The target was the copper resistance protein CopC from Hyphomicrobium: MFRNKAHLIATALVLAASSPALAHEEAKGSHGGHVMEASGHHIEFVPSPTEVTFYLSDEAGKPIPSKDAKAKAFVQDGGKTTPLALTPADPDKLTAKLATPLTPGSKVAVTATMPDGHNLQARYVVP

The starting nanobody, numbered sequentially like the target, was: QVQLQESGGGLVQPGGSLRLSCAASGTDDPVIGMGWYRQAPGKERELVASIISDILTKYAESVEGRFTISRDNVKNTLYLQMNSLKPEDTAMYYCRDEETGSWGQGTQVTVSS

Predicted structure:
């Protein structure tokens, strides 16, 4: 008889199933942003009204240097593609200043070539 | 300074196909964000399609399902496959480097019987 496992599933379902996309924070990072995995690295996207920040870490979540990374990012919004002027910020950040806040629902893409030759790519939806 | 050269335009009948190319030169690095834009007489230049690396694409609603943007990272070349062409697609087509805002000189596409 295998019915005992069904009771366990029902209990877990109550906790997990009540959570919409925001509550699926498995992709949330330590800085409150959306984390994407790319080539054994994590990239956490943190927008603010005046600045976008990407935090770089290894697969274990340890910060990795952003210095000497070749990084580019773009926003696609309403048929317009706009570059984000990324600059490294010590120790593990890539930042870009914003003239205007990003529109919720816009798409953001980031690419980075690390000094060790790894190529990182990720995409995000602006919350 | 990146240099962009379009090719592949021409005269084609309605329902026909063309493939546009845009070669990027003058840079050692791949051009990551690129797009195709078009301008018909008396109209403003409008987005047709854009691609960022191979992870994000965008199409104008009027061409979705008929046009396909792609790129060759090794050749640093952008493509636009244009199928099921309509007279309304008649325009000068421009390649754009989305990072720098640089434009090519354009290639004419004319769809006419």

All structures and binding outcomes here were predicted by computer, and none was measured.

## Round 1: Pro30Tyr

The first swap was Pro30Tyr in the nanobody's CDR1, where proline only grazed the target's Lys72. With it, binding was predicted to be poorer, and the starting design remained the parent, the best design so far. Tyrosine found no steady contact, so the loop may have given up proline's rigidity for nothing in return.

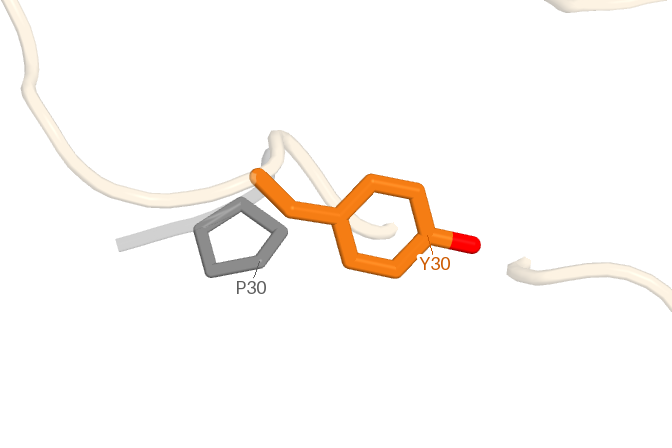
Pro30Tyr, with the old side chain gray and the new one orange; target residues, blue in these close-ups, are too distant to appear here. These views use one predicted model apiece and draw its polar contacts as dashes; some don't hold up in repeat predictions, and the text doesn't count them.

## Round 2: Leu56Glu

Leu56Glu replaced a CDR2 leucine that lay against the target's Gln76, Lys107 and Ala109. The prediction placed it far below the parent, and no reliable complex emerged. Despite the nearby lysine, this site probably needed nonpolar packing, which a water-loving carboxylate supplies poorly.

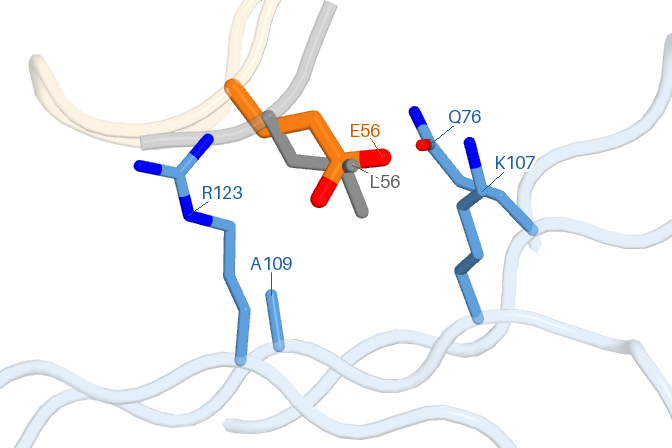
Leu56Glu beside the target's Gln76, Lys107, Ala109 and Arg123.

## Round 3: Ser53Gly

Ser53Gly removed a CDR2 side chain at a position that hydrogen-bonded to the target's Gln121. The swap was predicted to be neutral for binding, and the parent was kept. Glycine scarcely reached Gln121, but the binder's Asp54 gained packing and a backbone hydrogen bond there, and its Ile32 met the target's Thr111. These adjustments may have offset the loss.

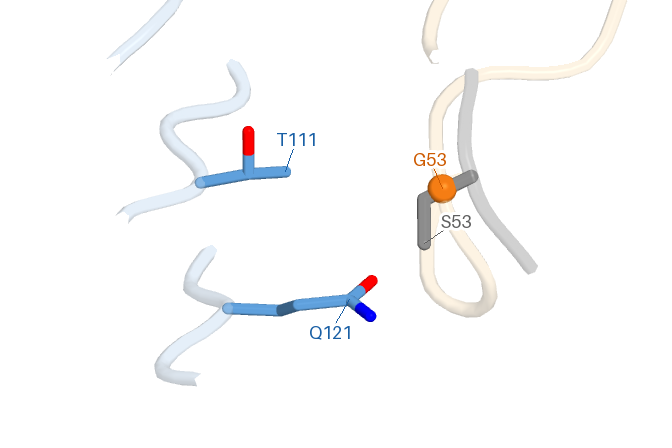
Ser53Gly near the target's Thr111 and Gln121.

## Round 4: Glu99Trp

In CDR3, Glu99Trp replaced a residue that rested on the target's Lys72 and Phe74 and formed a salt bridge with the lysine. Were the binder to take this swap, little change in binding was expected, so it was not adopted. Tryptophan kept the packing and reached the target's Pro83 and Leu84, while the binder's Ile32 left Lys72. Broader nonpolar contact apparently made up for the charge pair.

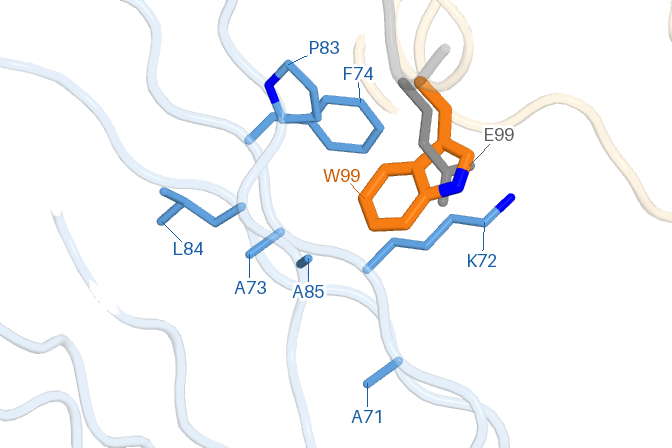
Glu99Trp over the target's Lys72, Phe74, Pro83 and Leu84.

## Round 5: Glu99Arg

Glu99Arg reversed the charge of the same partner of the target's Lys72. With this swap, predicted binding was much poorer, and the complex could not be modelled with confidence. Since tryptophan had been tolerated, the missing salt bridge was an insufficient explanation. Repulsion between arginine and Lys72 was the likelier cause.

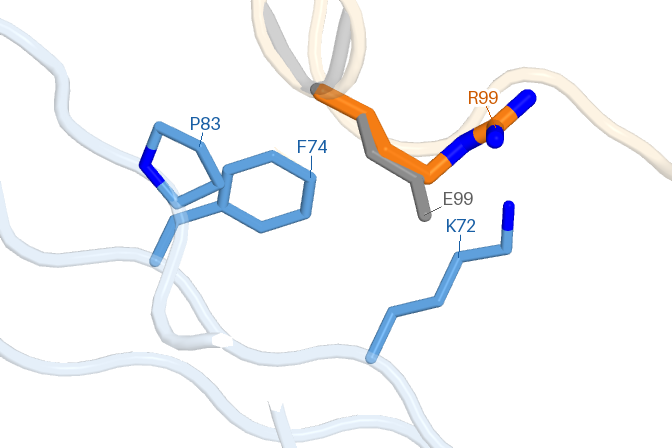
Glu99Arg, laid onto the parent's pose, with the target's Lys72, Phe74 and Pro83.

## Round 6: Gly33Arg/Leu56Phe

Gly33Arg/Leu56Phe enlarged a CDR1 glycine that brushed the target's Phe74 and the CDR2 leucine lying on its Gln76, Lys107 and Ala109. The pair was computed to fall far below the parent and gave no dependable pose. Arginine may have been unwelcome near the target's Lys72, or the rigid phenyl ring may have fitted badly; the effects could not be separated.

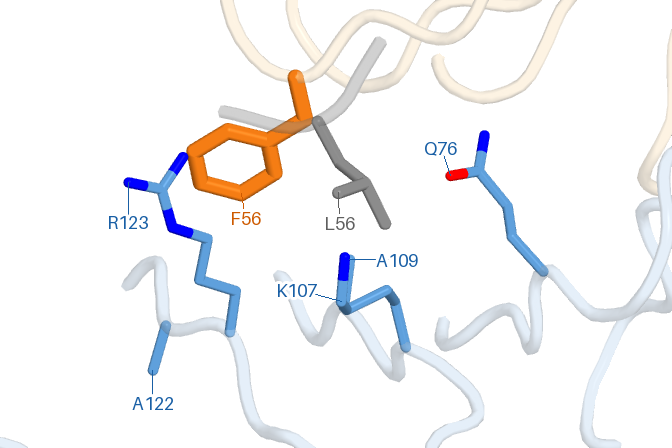
Leu56Phe, laid onto the parent's pose, among the target's Gln76, Lys107, Ala109 and Arg123.

## Round 7: Ile32Asp/Gly33Met

Ile32Asp/Gly33Met altered neighbors in CDR1, where isoleucine packed against the target's Lys72 and Phe74 and glycine lay at the edge of Phe74. The pair was predicted to be highly detrimental relative to the parent. No credible binding pose was found. A short, charged aspartate would cover an aromatic ring poorly, although methionine could also have contributed.

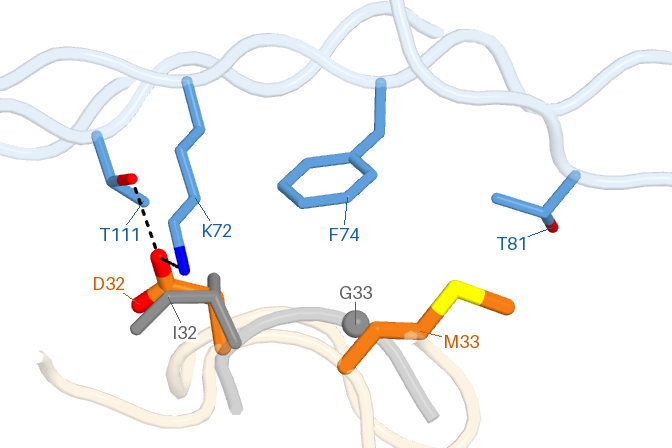
Ile32Asp/Gly33Met near the target's Lys72, Phe74, Thr81 and Thr111.

## Round 8: Thr57Glu/Glu98Ile

Thr57Glu/Glu98Ile changed a CDR2 threonine that skimmed the target's Gln76 and a CDR3 glutamate seated on its Phe74 and Thr81. Taking on both was expected to bring a large loss of binding. Each new residue nevertheless kept its predecessor's contacts. The binder's Lys58 gained a hydrogen bond to the backbone of the target's Gly78, while framework Leu47 left the target's Gly79. These small shifts did not explain so large a drop.

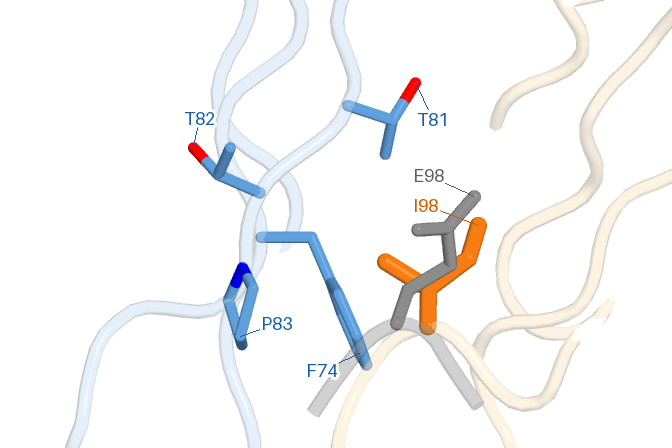
Glu98Ile beside the target's Phe74, Thr81 and Pro83.

## Round 9: Ile32Arg/Glu98Val

Ile32Arg/Glu98Val replaced the isoleucine on the target's Lys72 and Phe74 and the glutamate on its Phe74 and Thr81. With both swaps, binding was predicted to be far poorer, and the nanobody's placement became uncertain. Adding a positive charge and removing a negative one may have disfavored approach to Lys72, but neither swap was tested alone.

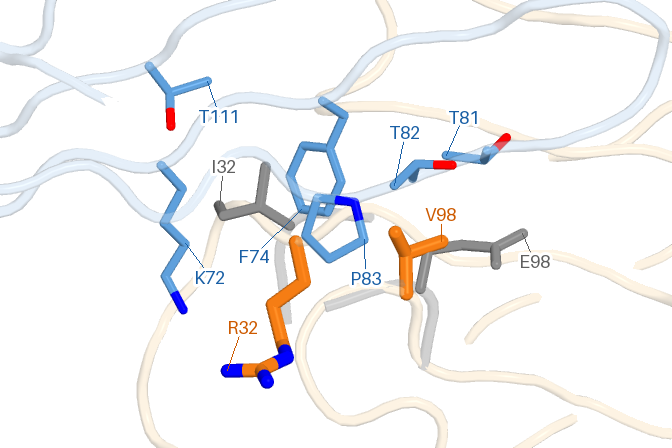
Ile32Arg/Glu98Val, laid onto the parent's pose, with the target's Lys72, Phe74 and Thr81.

## Round 10: Ile52Phe

Ile52Phe changed a CDR2 residue nestled among the target's Phe74, Gln76 and Ala109. Modelling put it far below the parent, without a trustworthy complex. Both side chains are hydrophobic, so shape was the probable difficulty: a broad ring may not have fitted where branched isoleucine did.

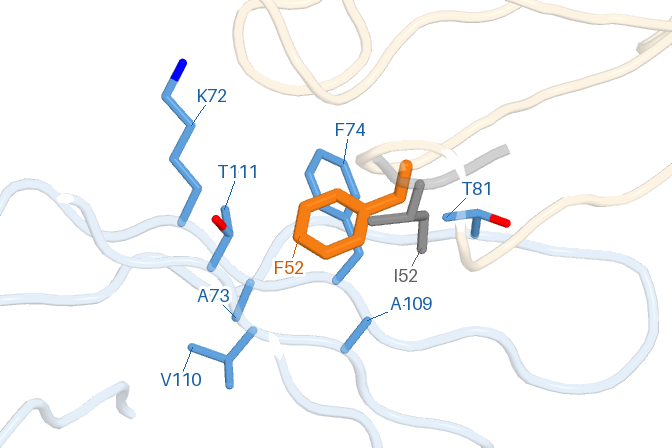
Ile52Phe facing the target's Phe74, Thr81, Ala109 and Thr111.

## Round 11: Ile55Phe/Glu99Tyr

In Ile55Phe/Glu99Tyr, the CDR2 isoleucine had packed against the target's Ala109, Gln121 and Ala122 and made a backbone hydrogen bond to its Arg123. The glutamate had paired with the target's Lys72. The swaps were predicted to be strongly detrimental, and no convincing pose resulted. Because position 99 had accepted tryptophan, suspicion fell on Phe55, whose bulk might have disturbed the backbone bond, though tyrosine was not cleared.

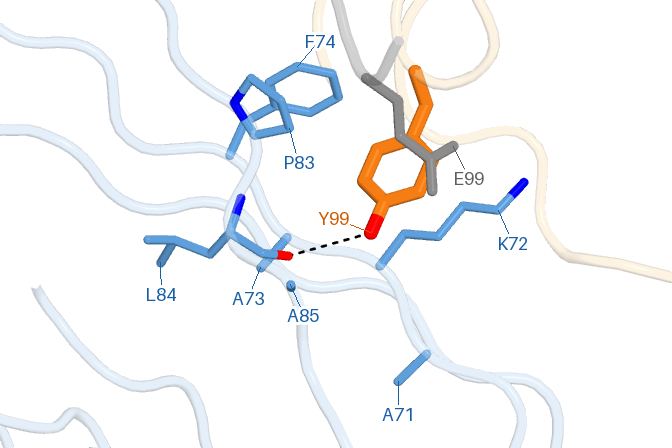
Glu99Tyr near the target's Lys72, Phe74, Pro83 and Leu84.

## Round 12: Ile32Lys/Glu98Phe

Ile32Lys/Glu98Phe again changed the residues lying on the target's Phe74, one also against Lys72 and the other against Thr81. The expected result was a loss of binding, leaving the starting design as parent. Both replacements retained those contacts. The binder's Pro30 gained a backbone hydrogen bond to Lys72 and its Lys58 met the target's Gln76, but its Ile52 left Gln76 and its Leu56 left the target's Ala109. Looser CDR2 packing or added positive charge near Lys72 may have been responsible.

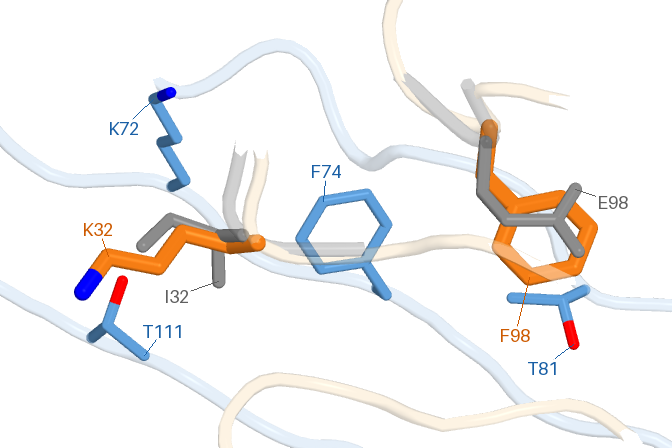
Ile32Lys/Glu98Phe with the target's Lys72, Phe74, Thr81 and Thr111.

## Round 13: Leu56Met/Lys58Ser

Leu56Met/Lys58Ser altered the CDR2 leucine on the target's Gln76, Lys107 and Ala109, and a lysine that only grazed its Gln76 and Gly79. With these swaps, binding was predicted to be better, and the variant became the parent. Methionine lay along the target's Lys107, Val108 and Ala109, while serine packed against Gln76, which the binder's Ile52 had left. A flexible nonpolar chain may have followed the strand better, and removing lysine may have eased repulsion from this lysine-rich face.

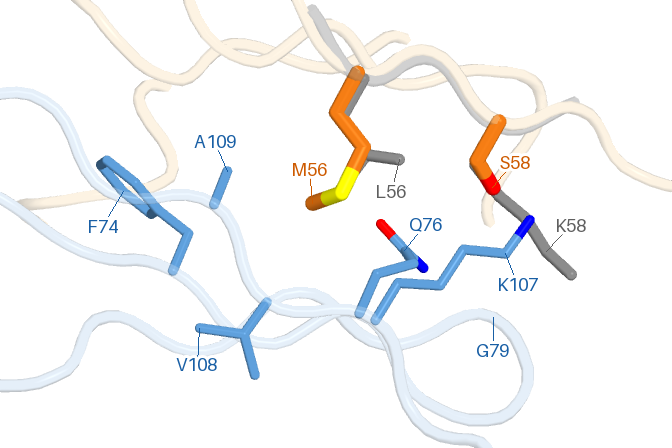
Leu56Met/Lys58Ser beside the target's Gln76, Gly79, Lys107, Val108 and Ala109.

## Round 14: Gly33Trp/Ser58Leu

Gly33Trp/Ser58Leu enlarged the glycine at the edge of the target's Phe74 and the new serine on its Gln76. The prediction placed the pair above the parent, and both swaps were carried forward. Tryptophan covered the target's Phe74, Thr81 and Pro83, and leucine spanned its Gln76 and Gly79. The binder's Met56 also reached Phe74, and its Thr57 made a backbone hydrogen bond to Gln76.

The added nonpolar coverage, from either swap or both, plausibly outweighed the losses: the binder's Leu47 left Gly79, its Ser50 stopped bonding to Gln76, and its Ile52 left the target's Ala109.

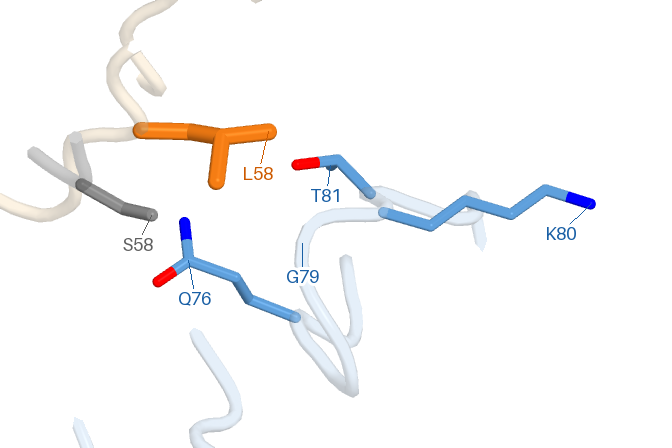
Ser58Leu against the target's Gln76, Gly79, Lys80 and Thr81.

## Round 15: Ile32Tyr

Ile32Tyr replaced a CDR1 residue that still rested on the target's Phe74. Relative to the parent, it was predicted to be detrimental and was dropped. Tyrosine lost Phe74 and only brushed the target's Thr111 and Asn119, suggesting that the larger ring could not occupy isoleucine's place.

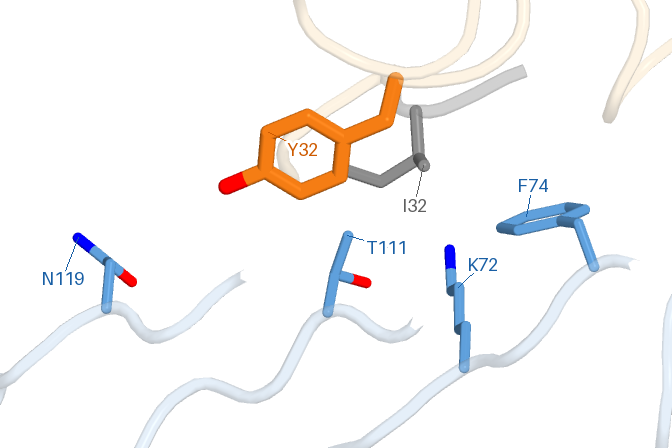
Ile32Tyr with the target's Lys72, Phe74, Thr111 and Asn119.

## Round 16: Asp29Asn/Ile32Pro

Asp29Asn/Ile32Pro changed the same isoleucine on the target's Phe74 and a CDR1 aspartate that had by now lost its original salt bridge to the target's Lys70. Adopting the pair was expected to cause a large loss of binding. Asparagine likewise made no lasting contact, and proline merely grazed the target's Lys72. Lost Phe74 packing and a constrained backbone were plausible causes, although the removed charge may also have mattered.

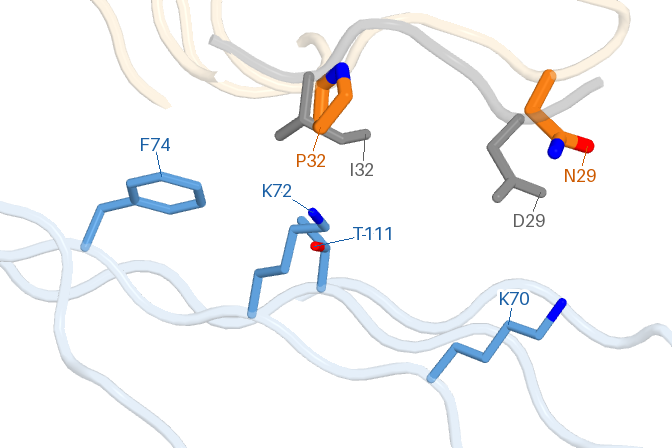
Asp29Asn/Ile32Pro near the target's Lys70, Lys72, Phe74 and Thr111.

## Round 17: Ser53Gly/Met56Leu

Ser53Gly/Met56Leu removed the serine bonded to the target's Gln121 and restored leucine where methionine touched its Phe74, Gln76, Lys107 and Ala109. With both swaps, predicted binding was much poorer than the parent's. Leucine missed Phe74, glycine hardly reached Gln121, and the binder's Asp54 and Thr57 lost their hydrogen bonds to Gln121 and Gln76, respectively. The earlier neutrality of Ser53Gly pointed toward methionine's importance, but glycine might have been more costly in this parent.

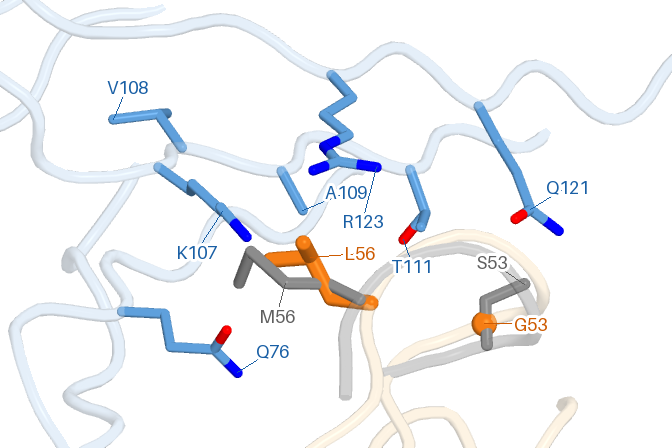
Ser53Gly/Met56Leu with the target's Gln76, Lys107, Ala109 and Gln121.

## Round 18: Thr57Pro

Thr57Pro changed the CDR2 residue whose backbone hydrogen-bonded to the target's Gln76. It was computed to rank above the parent and was kept. Proline preserved the bond, which its carbonyl can accept, while packing on the target's Ala109 passed from the binder's Ile55 to its Ile52. With contacts so similar, the gain may have come from stiffening the backbone in a suitable shape.

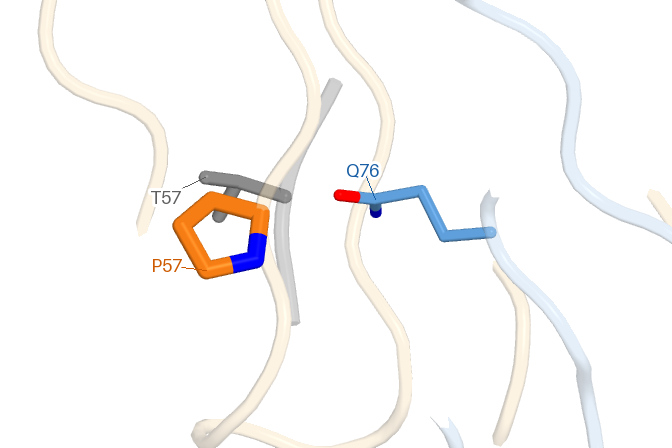
Thr57Pro beside the target's Gln76.

## The final design

The best design carried Gly33Trp/Leu56Met/Thr57Pro/Lys58Leu relative to the start. It had a confidently modelled interface and was predicted to bind far better.

Its sequence was: QVQLQESGGGLVQPGGSLRLSCAASGTDDPVIWMGWYRQAPGKERELVASIISDIMPLYAESVEGRFTISRDNVKNTLYLQMNSLKPEDTAMYYCRDEETGSWGQGTQVTVSS

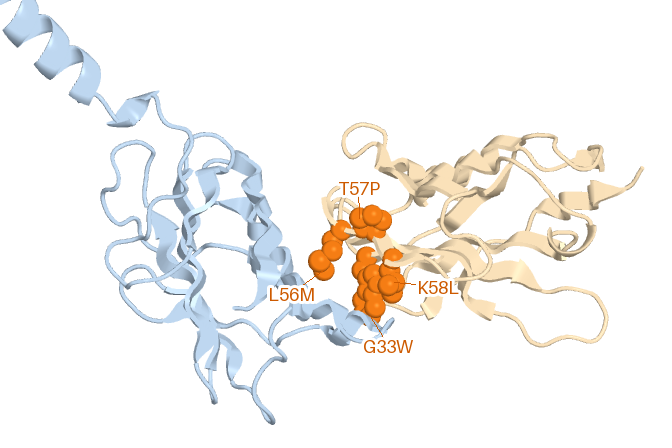
The final complex, with the target pale blue, the binder pale orange and the side chains that differ from the start as orange spheres.

The predictions favored well-fitted nonpolar coverage of CopC's strands, centered on its Phe74. The binder supplied this through branched isoleucines at 32 and 52, a broad tryptophan at 33 and a flexible methionine at 56 that extended to the target's Lys107, Val108 and Ala109. The binder's Leu58 covered the target's Gln76, Gly79 and Lys80, although the swaps kept at 33, 56 and 58 were only ever tested in pairs.

Polar contacts bordered this core in the favored model. The binder's Ser53 and Asp54 bonded to the target's Gln121, and the backbones of its Ile55 and rigid Pro57 bonded to the target's Arg123 and Gln76, respectively. Facing the target's Lys72, position 99 suited glutamate or, in the starting design, tryptophan about equally.

The predictions most clearly disfavored arginine at binder position 99, glutamate at 56, phenylalanine at 52 and tyrosine at 30 or 32. Every variant that replaced Ile32 or Glu98 fared worse, though most carried a second swap. Added bulk was favored mainly where a small residue had left target surface uncovered, and seldom where a side chain already fitted closely.